Nanobody design against a pantoate--beta-alanine ligase-like protein

Target, a pantoate--beta-alanine ligase-like protein from Mesangiospermae (possibly a single domain): MSLPINKSLSIAKFAVQTGQVSCKELINSVMQEISESGGKIDYAEIEDQESLEAVEEIKKPIVFCIAAWFGKVRLIDDIEISV

Starting nanobody: QVQLAETGGGLVQPGGARTLSCAASESISSFHFIGWYRQAPGKPRELVAEIRRSGEEVYGDSLKGRFTISRDNAANTVNLQMNNLAPEDTALYYCNAVVRRRGRMREYWGQGTQVTVSS

The target site spans strand residues D42, Y43, E47, V63, C65, A67, W69, R74, I76, D78 and E80, and loop residues Q49, L52 and K72. Both chains are numbered sequentially, without an antibody numbering scheme. All structures and binding outcomes here are computed predictions, not measurements. Each design makes substitutions in the running best, initially the starting nanobody, and is compared with it.

1. Q: Binder R53 (CDR2) forms a salt bridge with target E47 and contacts L52, including a backbone hydrogen bond. Binder E107 (CDR3) pairs with target R74. What follows from R to L at position 53 with E to M at position 107?

A: Predicted binding is essentially unchanged, and the starting nanobody stays the running best. L53 rests against target L52, M107 against I76, and binder H32 against E47. The new packing may offset the two lost salt bridges.

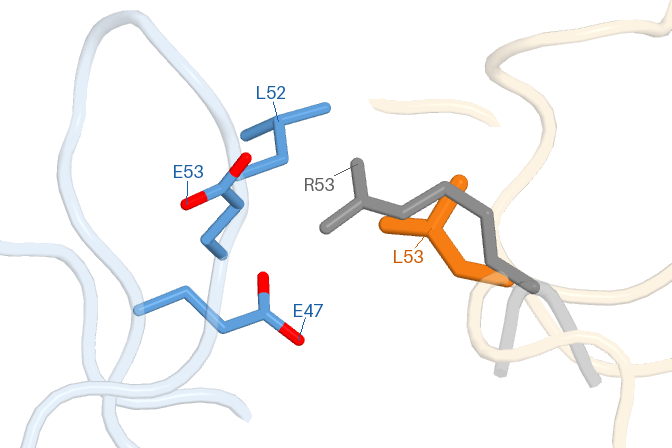
R to L at position 53 near target E47, L52 and E53, with the old side chain gray, the new one orange and target residues blue. The close-ups each come from a single predicted structure, whose polar contacts are dashed; a bond that most other predictions lack is treated as absent in the text.

2. Q: Binder H32 (CDR1) hydrogen-bonds to target E47, while binder R104 (CDR3) only grazes D77 and D78. What about H to L at position 32 with R to H at position 104?

A: The modelled interface improves, and both substitutions enter the running best. L32 lies against target Y43, and H104 packs and hydrogen-bonds with D78 and E80. Binder R100 gains a salt bridge to E47, while R52 loses its packing with Y43 and R53 leaves L52. Either substitution, or both, could explain the gain.

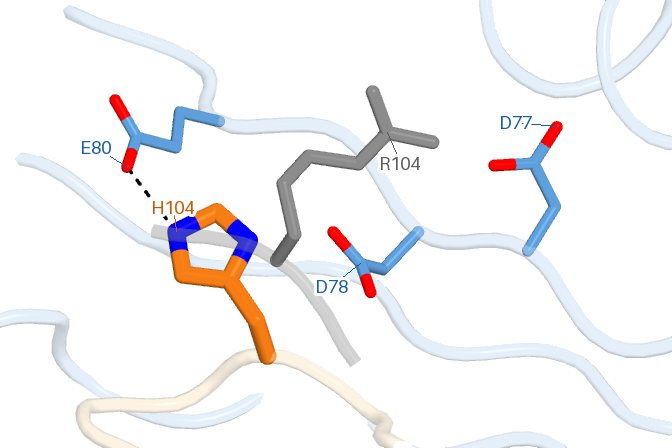
R to H at position 104, with target D77, D78 and E80.

3. Q: Binder R106 (CDR3) only brushes target D78. Does R to S at position 106 matter?

A: The design is predicted to bind worse. S106 has no stable target contact. The contacts explain little, though arginine's charge may suit this acidic neighbourhood.

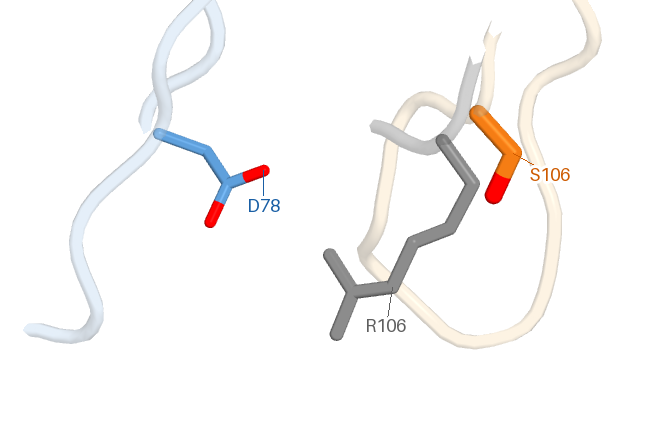
R to S at position 106, with target D78.

4. Q: Binder L32 sits against target Y43. What does L to D at position 32 do?

A: Predicted binding is far weaker, and no reliable pose emerges. Aspartate probably covers the aromatic ring poorly, and it brings negative charge near target E47.

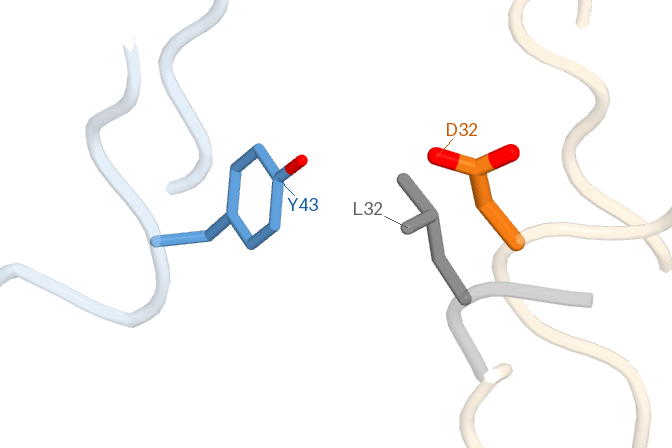
L to D at position 32, with target Y43.

5. Q: At the same contact with target Y43, how does the uncharged substitution L to N at position 32 fare?

A: It is predicted to be strongly deleterious, again without a dependable pose. Charge alone therefore seems not to explain the aspartate result. Both short polar side chains probably offer Y43 too little nonpolar surface.

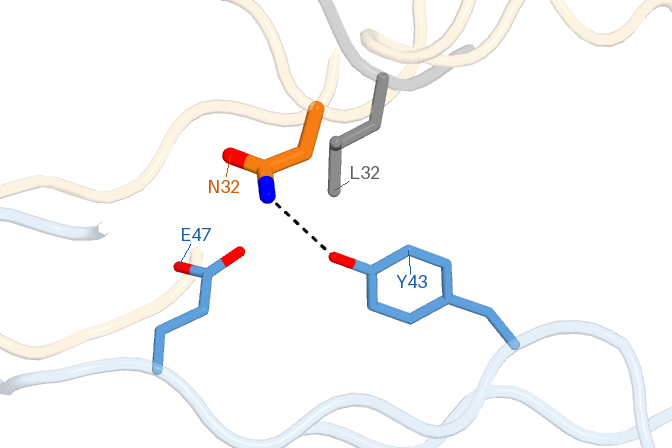
L to N at position 32, with target Y43 and E47.

6. Q: Binder L32 contacts target Y43, and binder H104 hydrogen-bonds to D78 and E80. What happens with L to D at position 32 plus H to K at position 104?

A: Predicted binding is greatly reduced, and the pose is uncertain. Aspartate at 32 does this by itself, so lysine offers no rescue, but its own effect is unknown.

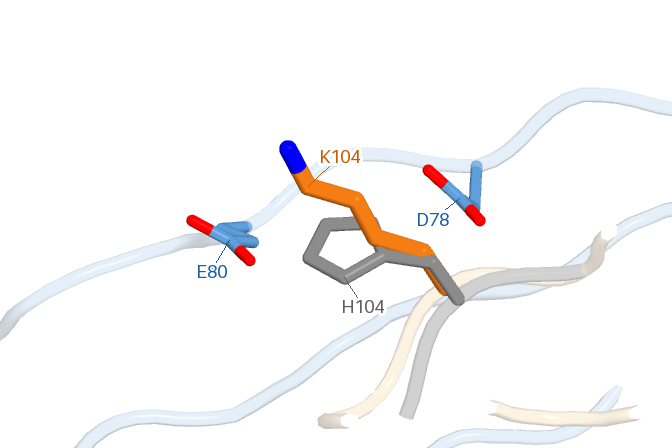
H to K at position 104, with target D78 and E80.

7. Q: Binder E50 (CDR2) forms a salt bridge with target R74 but lies near the like-charged D42. What is the effect of E to W at position 50?

A: The modelled interface deteriorates sharply, with no trustworthy pose. Losing the salt bridge and adding a bulky ring probably outweigh any relief of repulsion.

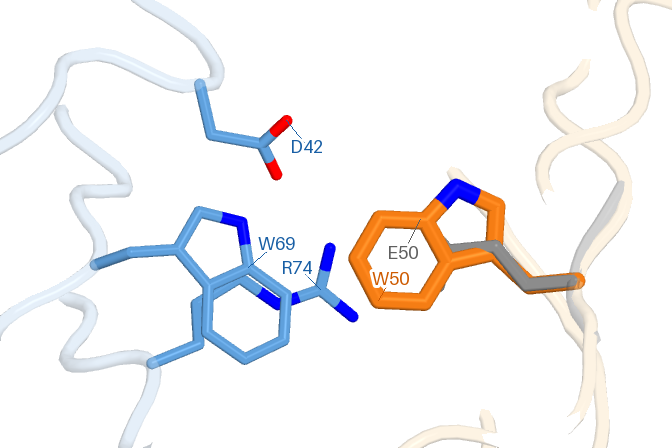
E to W at position 50, laid onto the earlier design's pose, with target D42, W69 and R74.

8. Q: Binder E50 pairs with target R74, and binder R53 now only skims Y43 and E47. What if E to W at position 50 comes with R to Y at position 53?

A: The design is predicted to bind far worse and cannot be placed with confidence. Tryptophan at 50 is enough to account for this, so little is learned about tyrosine at 53.

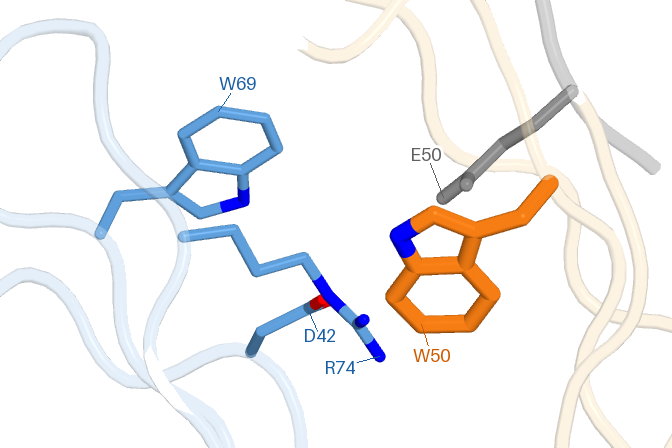
E to W at position 50, with target D42, W69 and R74.

9. Q: Binder R100 (CDR3) hydrogen-bonds to target Y43, pairs with E47 and leans on C65. How does R to Y at position 100 turn out?

A: Predicted binding is stronger, and Y100 joins the running best. It nestles against target L52 and V63 and hydrogen-bonds to E80. Binder R53 regains its contacts with L52, while H104 loses its hydrogen bond to D78. Tyrosine likely suits a nonpolar patch with an acidic rim.

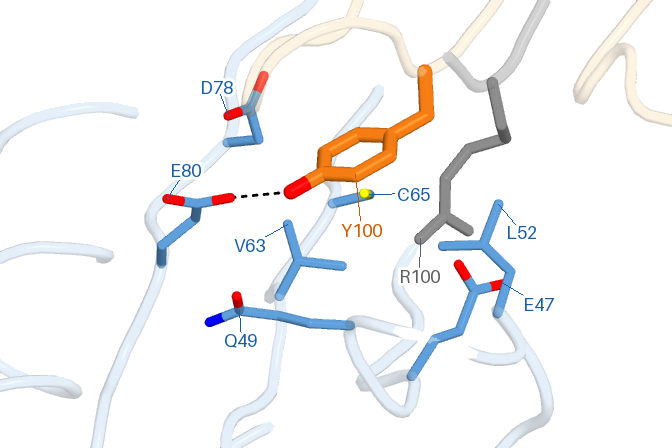
R to Y at position 100, with target E47, Q49, L52, V63, C65, D78 and E80.

10. Q: Binder F33 (CDR1) lies against target Y43, A67 and R74. Binder M105 (CDR3) covers C65, I76 and D78, with a backbone hydrogen bond to D78. What comes of F to Y at position 33 with M to L at position 105?

A: Predicted binding is much weaker, with no reliable pose. The added hydroxyl may crowd a snug site, or branched leucine may fit poorly. The two effects cannot be separated.

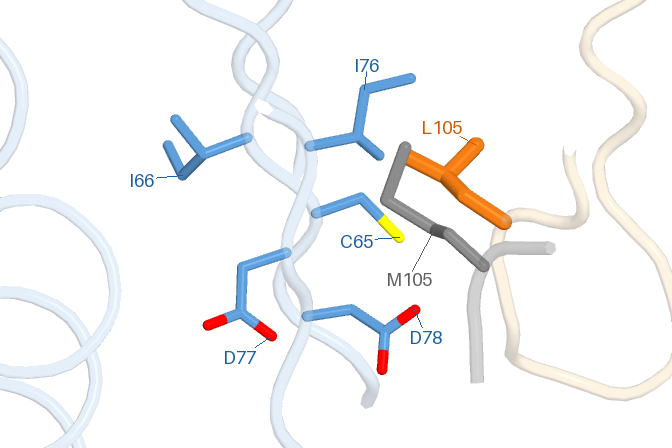
M to L at position 105, with target C65, I66, I76, D77 and D78.

11. Q: Binder N96, at the base of CDR3, has only slight contact with target R74. What does N to W at position 96 bring?

A: The modelled interface deteriorates greatly. W96 still only grazes R74, and binder F33 loses its packing there. The large ring may disturb its neighbours without adding useful contact.

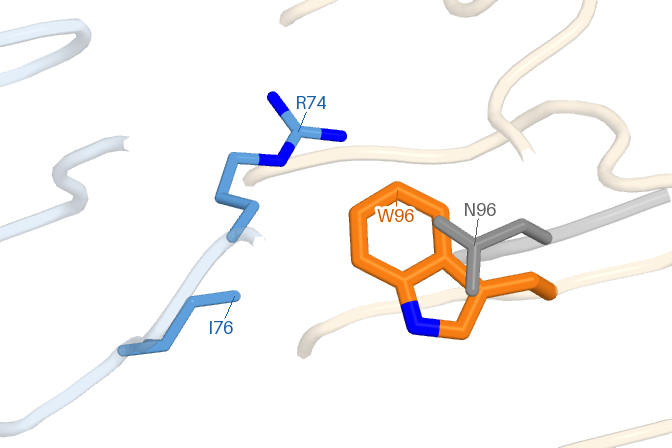
N to W at position 96, with target R74 and I76.

12. Q: Binder Y100 contacts target L52 and V63 and hydrogen-bonds to E80. What is the result of Y to F at position 100?

A: Predicted binding is reduced. F100 touches L52, V63 and C65 but cannot hydrogen-bond to E80. Binder H104 regains its bond to D78, and R53 loses its packing with L52. The hydroxyl appears to be useful.

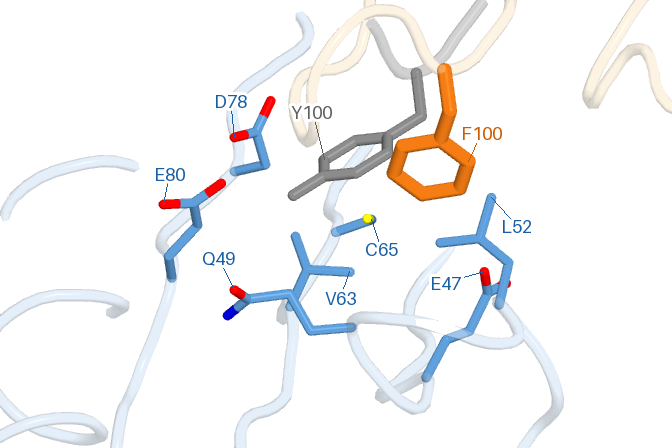
Y to F at position 100, with target E47, Q49, L52, V63, C65, D78 and E80.

13. Q: Binder M105 lies over target C65, I76 and D78. How does M to Y at position 105 compare?

A: It is predicted to be beneficial, and Y105 enters the running best. It keeps the backbone hydrogen bond to D78, covers V63, C65 and D78, and hydrogen-bonds to E47. Binder H104 bonds to D78 again, while R53 loses its bond to the L52 backbone. The ring probably fills the nonpolar patch while its hydroxyl reaches the acidic edge.

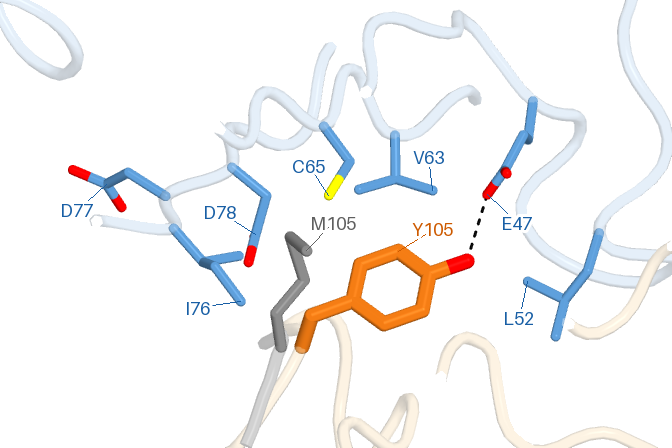
M to Y at position 105, with target E47, L52, V63, C65, I76, D77 and D78.

14. Q: Binder V98 (CDR3) rests on target I76. What follows from V to D at position 98?

A: The design is predicted to bind much worse, and its pose is unresolved. Burying a carboxylate against isoleucine is probably costly.

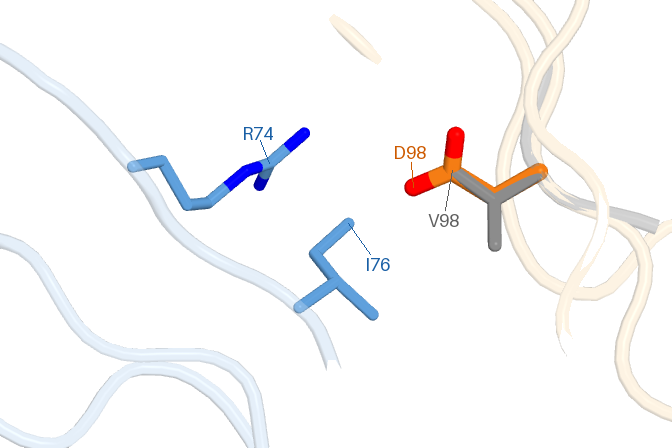
V to D at position 98, laid onto the earlier design's pose, with target R74 and I76.

15. Q: Binder L32 touches target Y43, and binder Y105 engages E47, V63, C65 and D78. What about L to I at position 32 with Y to D at position 105?

A: Predicted binding is far weaker. I32 keeps the Y43 contact, but D105 has no lasting target contact. Binder H104 loses its bond to D78, although R106 pairs with D78 and Y100 lies against E80. Aspartate among acidic target residues is the likelier cause, but it is not tested alone.

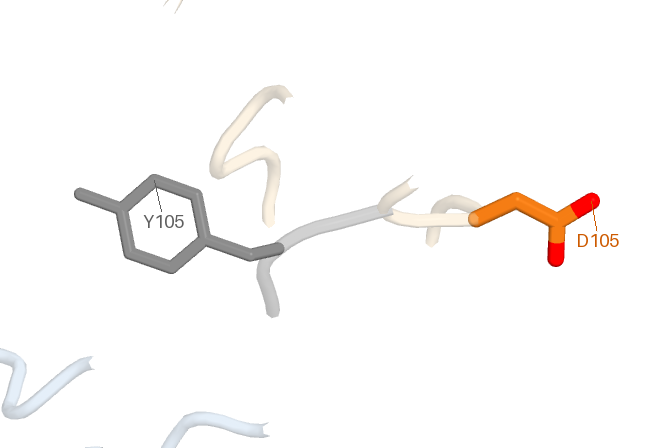
Y to D at position 105, with the old binder laid onto the new pose and no target residue close enough to draw.

16. Q: Binder G103 (CDR3) lightly touches target V63, D78 and E80, near Y105 and its contacts with E47, V63, C65 and D78. What happens with G to M at position 103 and Y to S at position 105?

A: The pair is predicted to be strongly deleterious, leaving no dependable pose. Serine cannot supply the ring's packing, and methionine may restrict the loop. Either could be responsible.

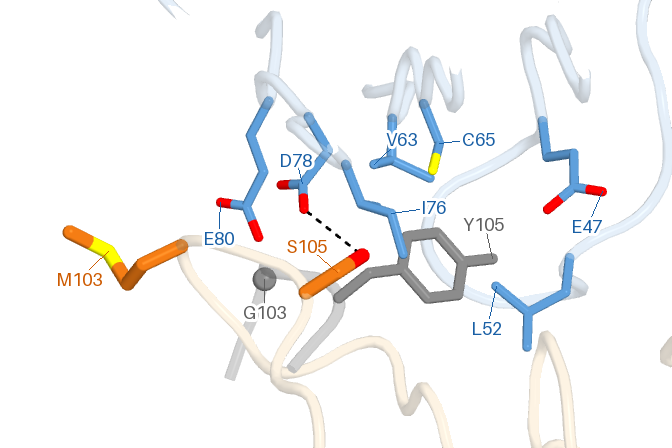
G to M at position 103 and Y to S at position 105, with target E47, L52, V63, C65, I76, D78 and E80.

The overall best is design 13, carrying L32, Y100, H104 and Y105. It has a confidently modelled interface and is predicted to bind far better than the starting nanobody.

Final sequence: QVQLAETGGGLVQPGGARTLSCAASESISSFLFIGWYRQAPGKPRELVAEIRRSGEEVYGDSLKGRFTISRDNAANTVNLQMNNLAPEDTALYYCNAVVYRRGHYREYWGQGTQVTVSS

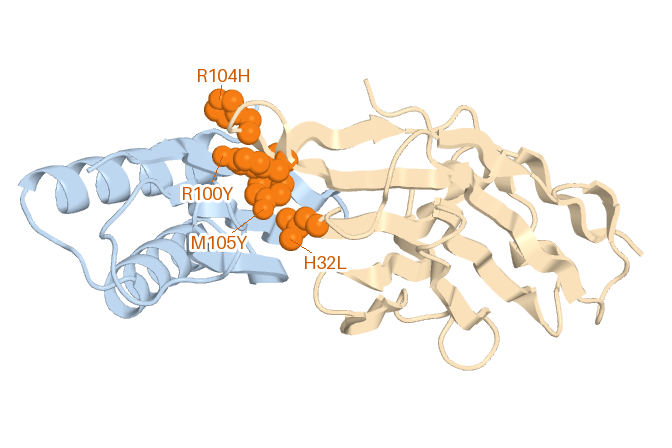
The whole final complex, with the target pale blue, the binder pale orange and side chains that differ from the start as orange spheres.

The predictions favor tyrosines at binder positions 100 and 105, covering target L52, V63 and C65. Y105 also hydrogen-bonds to E47 and, through its backbone, to D78, which binder H104 engages too. The hydroxyl at 100 seems helpful, although its bond to E80 is not seen in the final model. Nonpolar binder residues carry the adjoining surface: L32 against Y43, F33 against Y43, A67, R74 and I76, V98 against I76, and framework L47 against W69. Polar anchors complete the interface, with binder E50 and Y37 holding target R74, R52 pairing with D42, and R53 with E47.

The predictions also favor keeping arginine at binder position 106, and they disfavor short polar side chains at 32, aspartate at 98, and tryptophan at 50 or 96. Small polar residues at 105 and tyrosine at 33 look risky, though that evidence comes only from paired substitutions.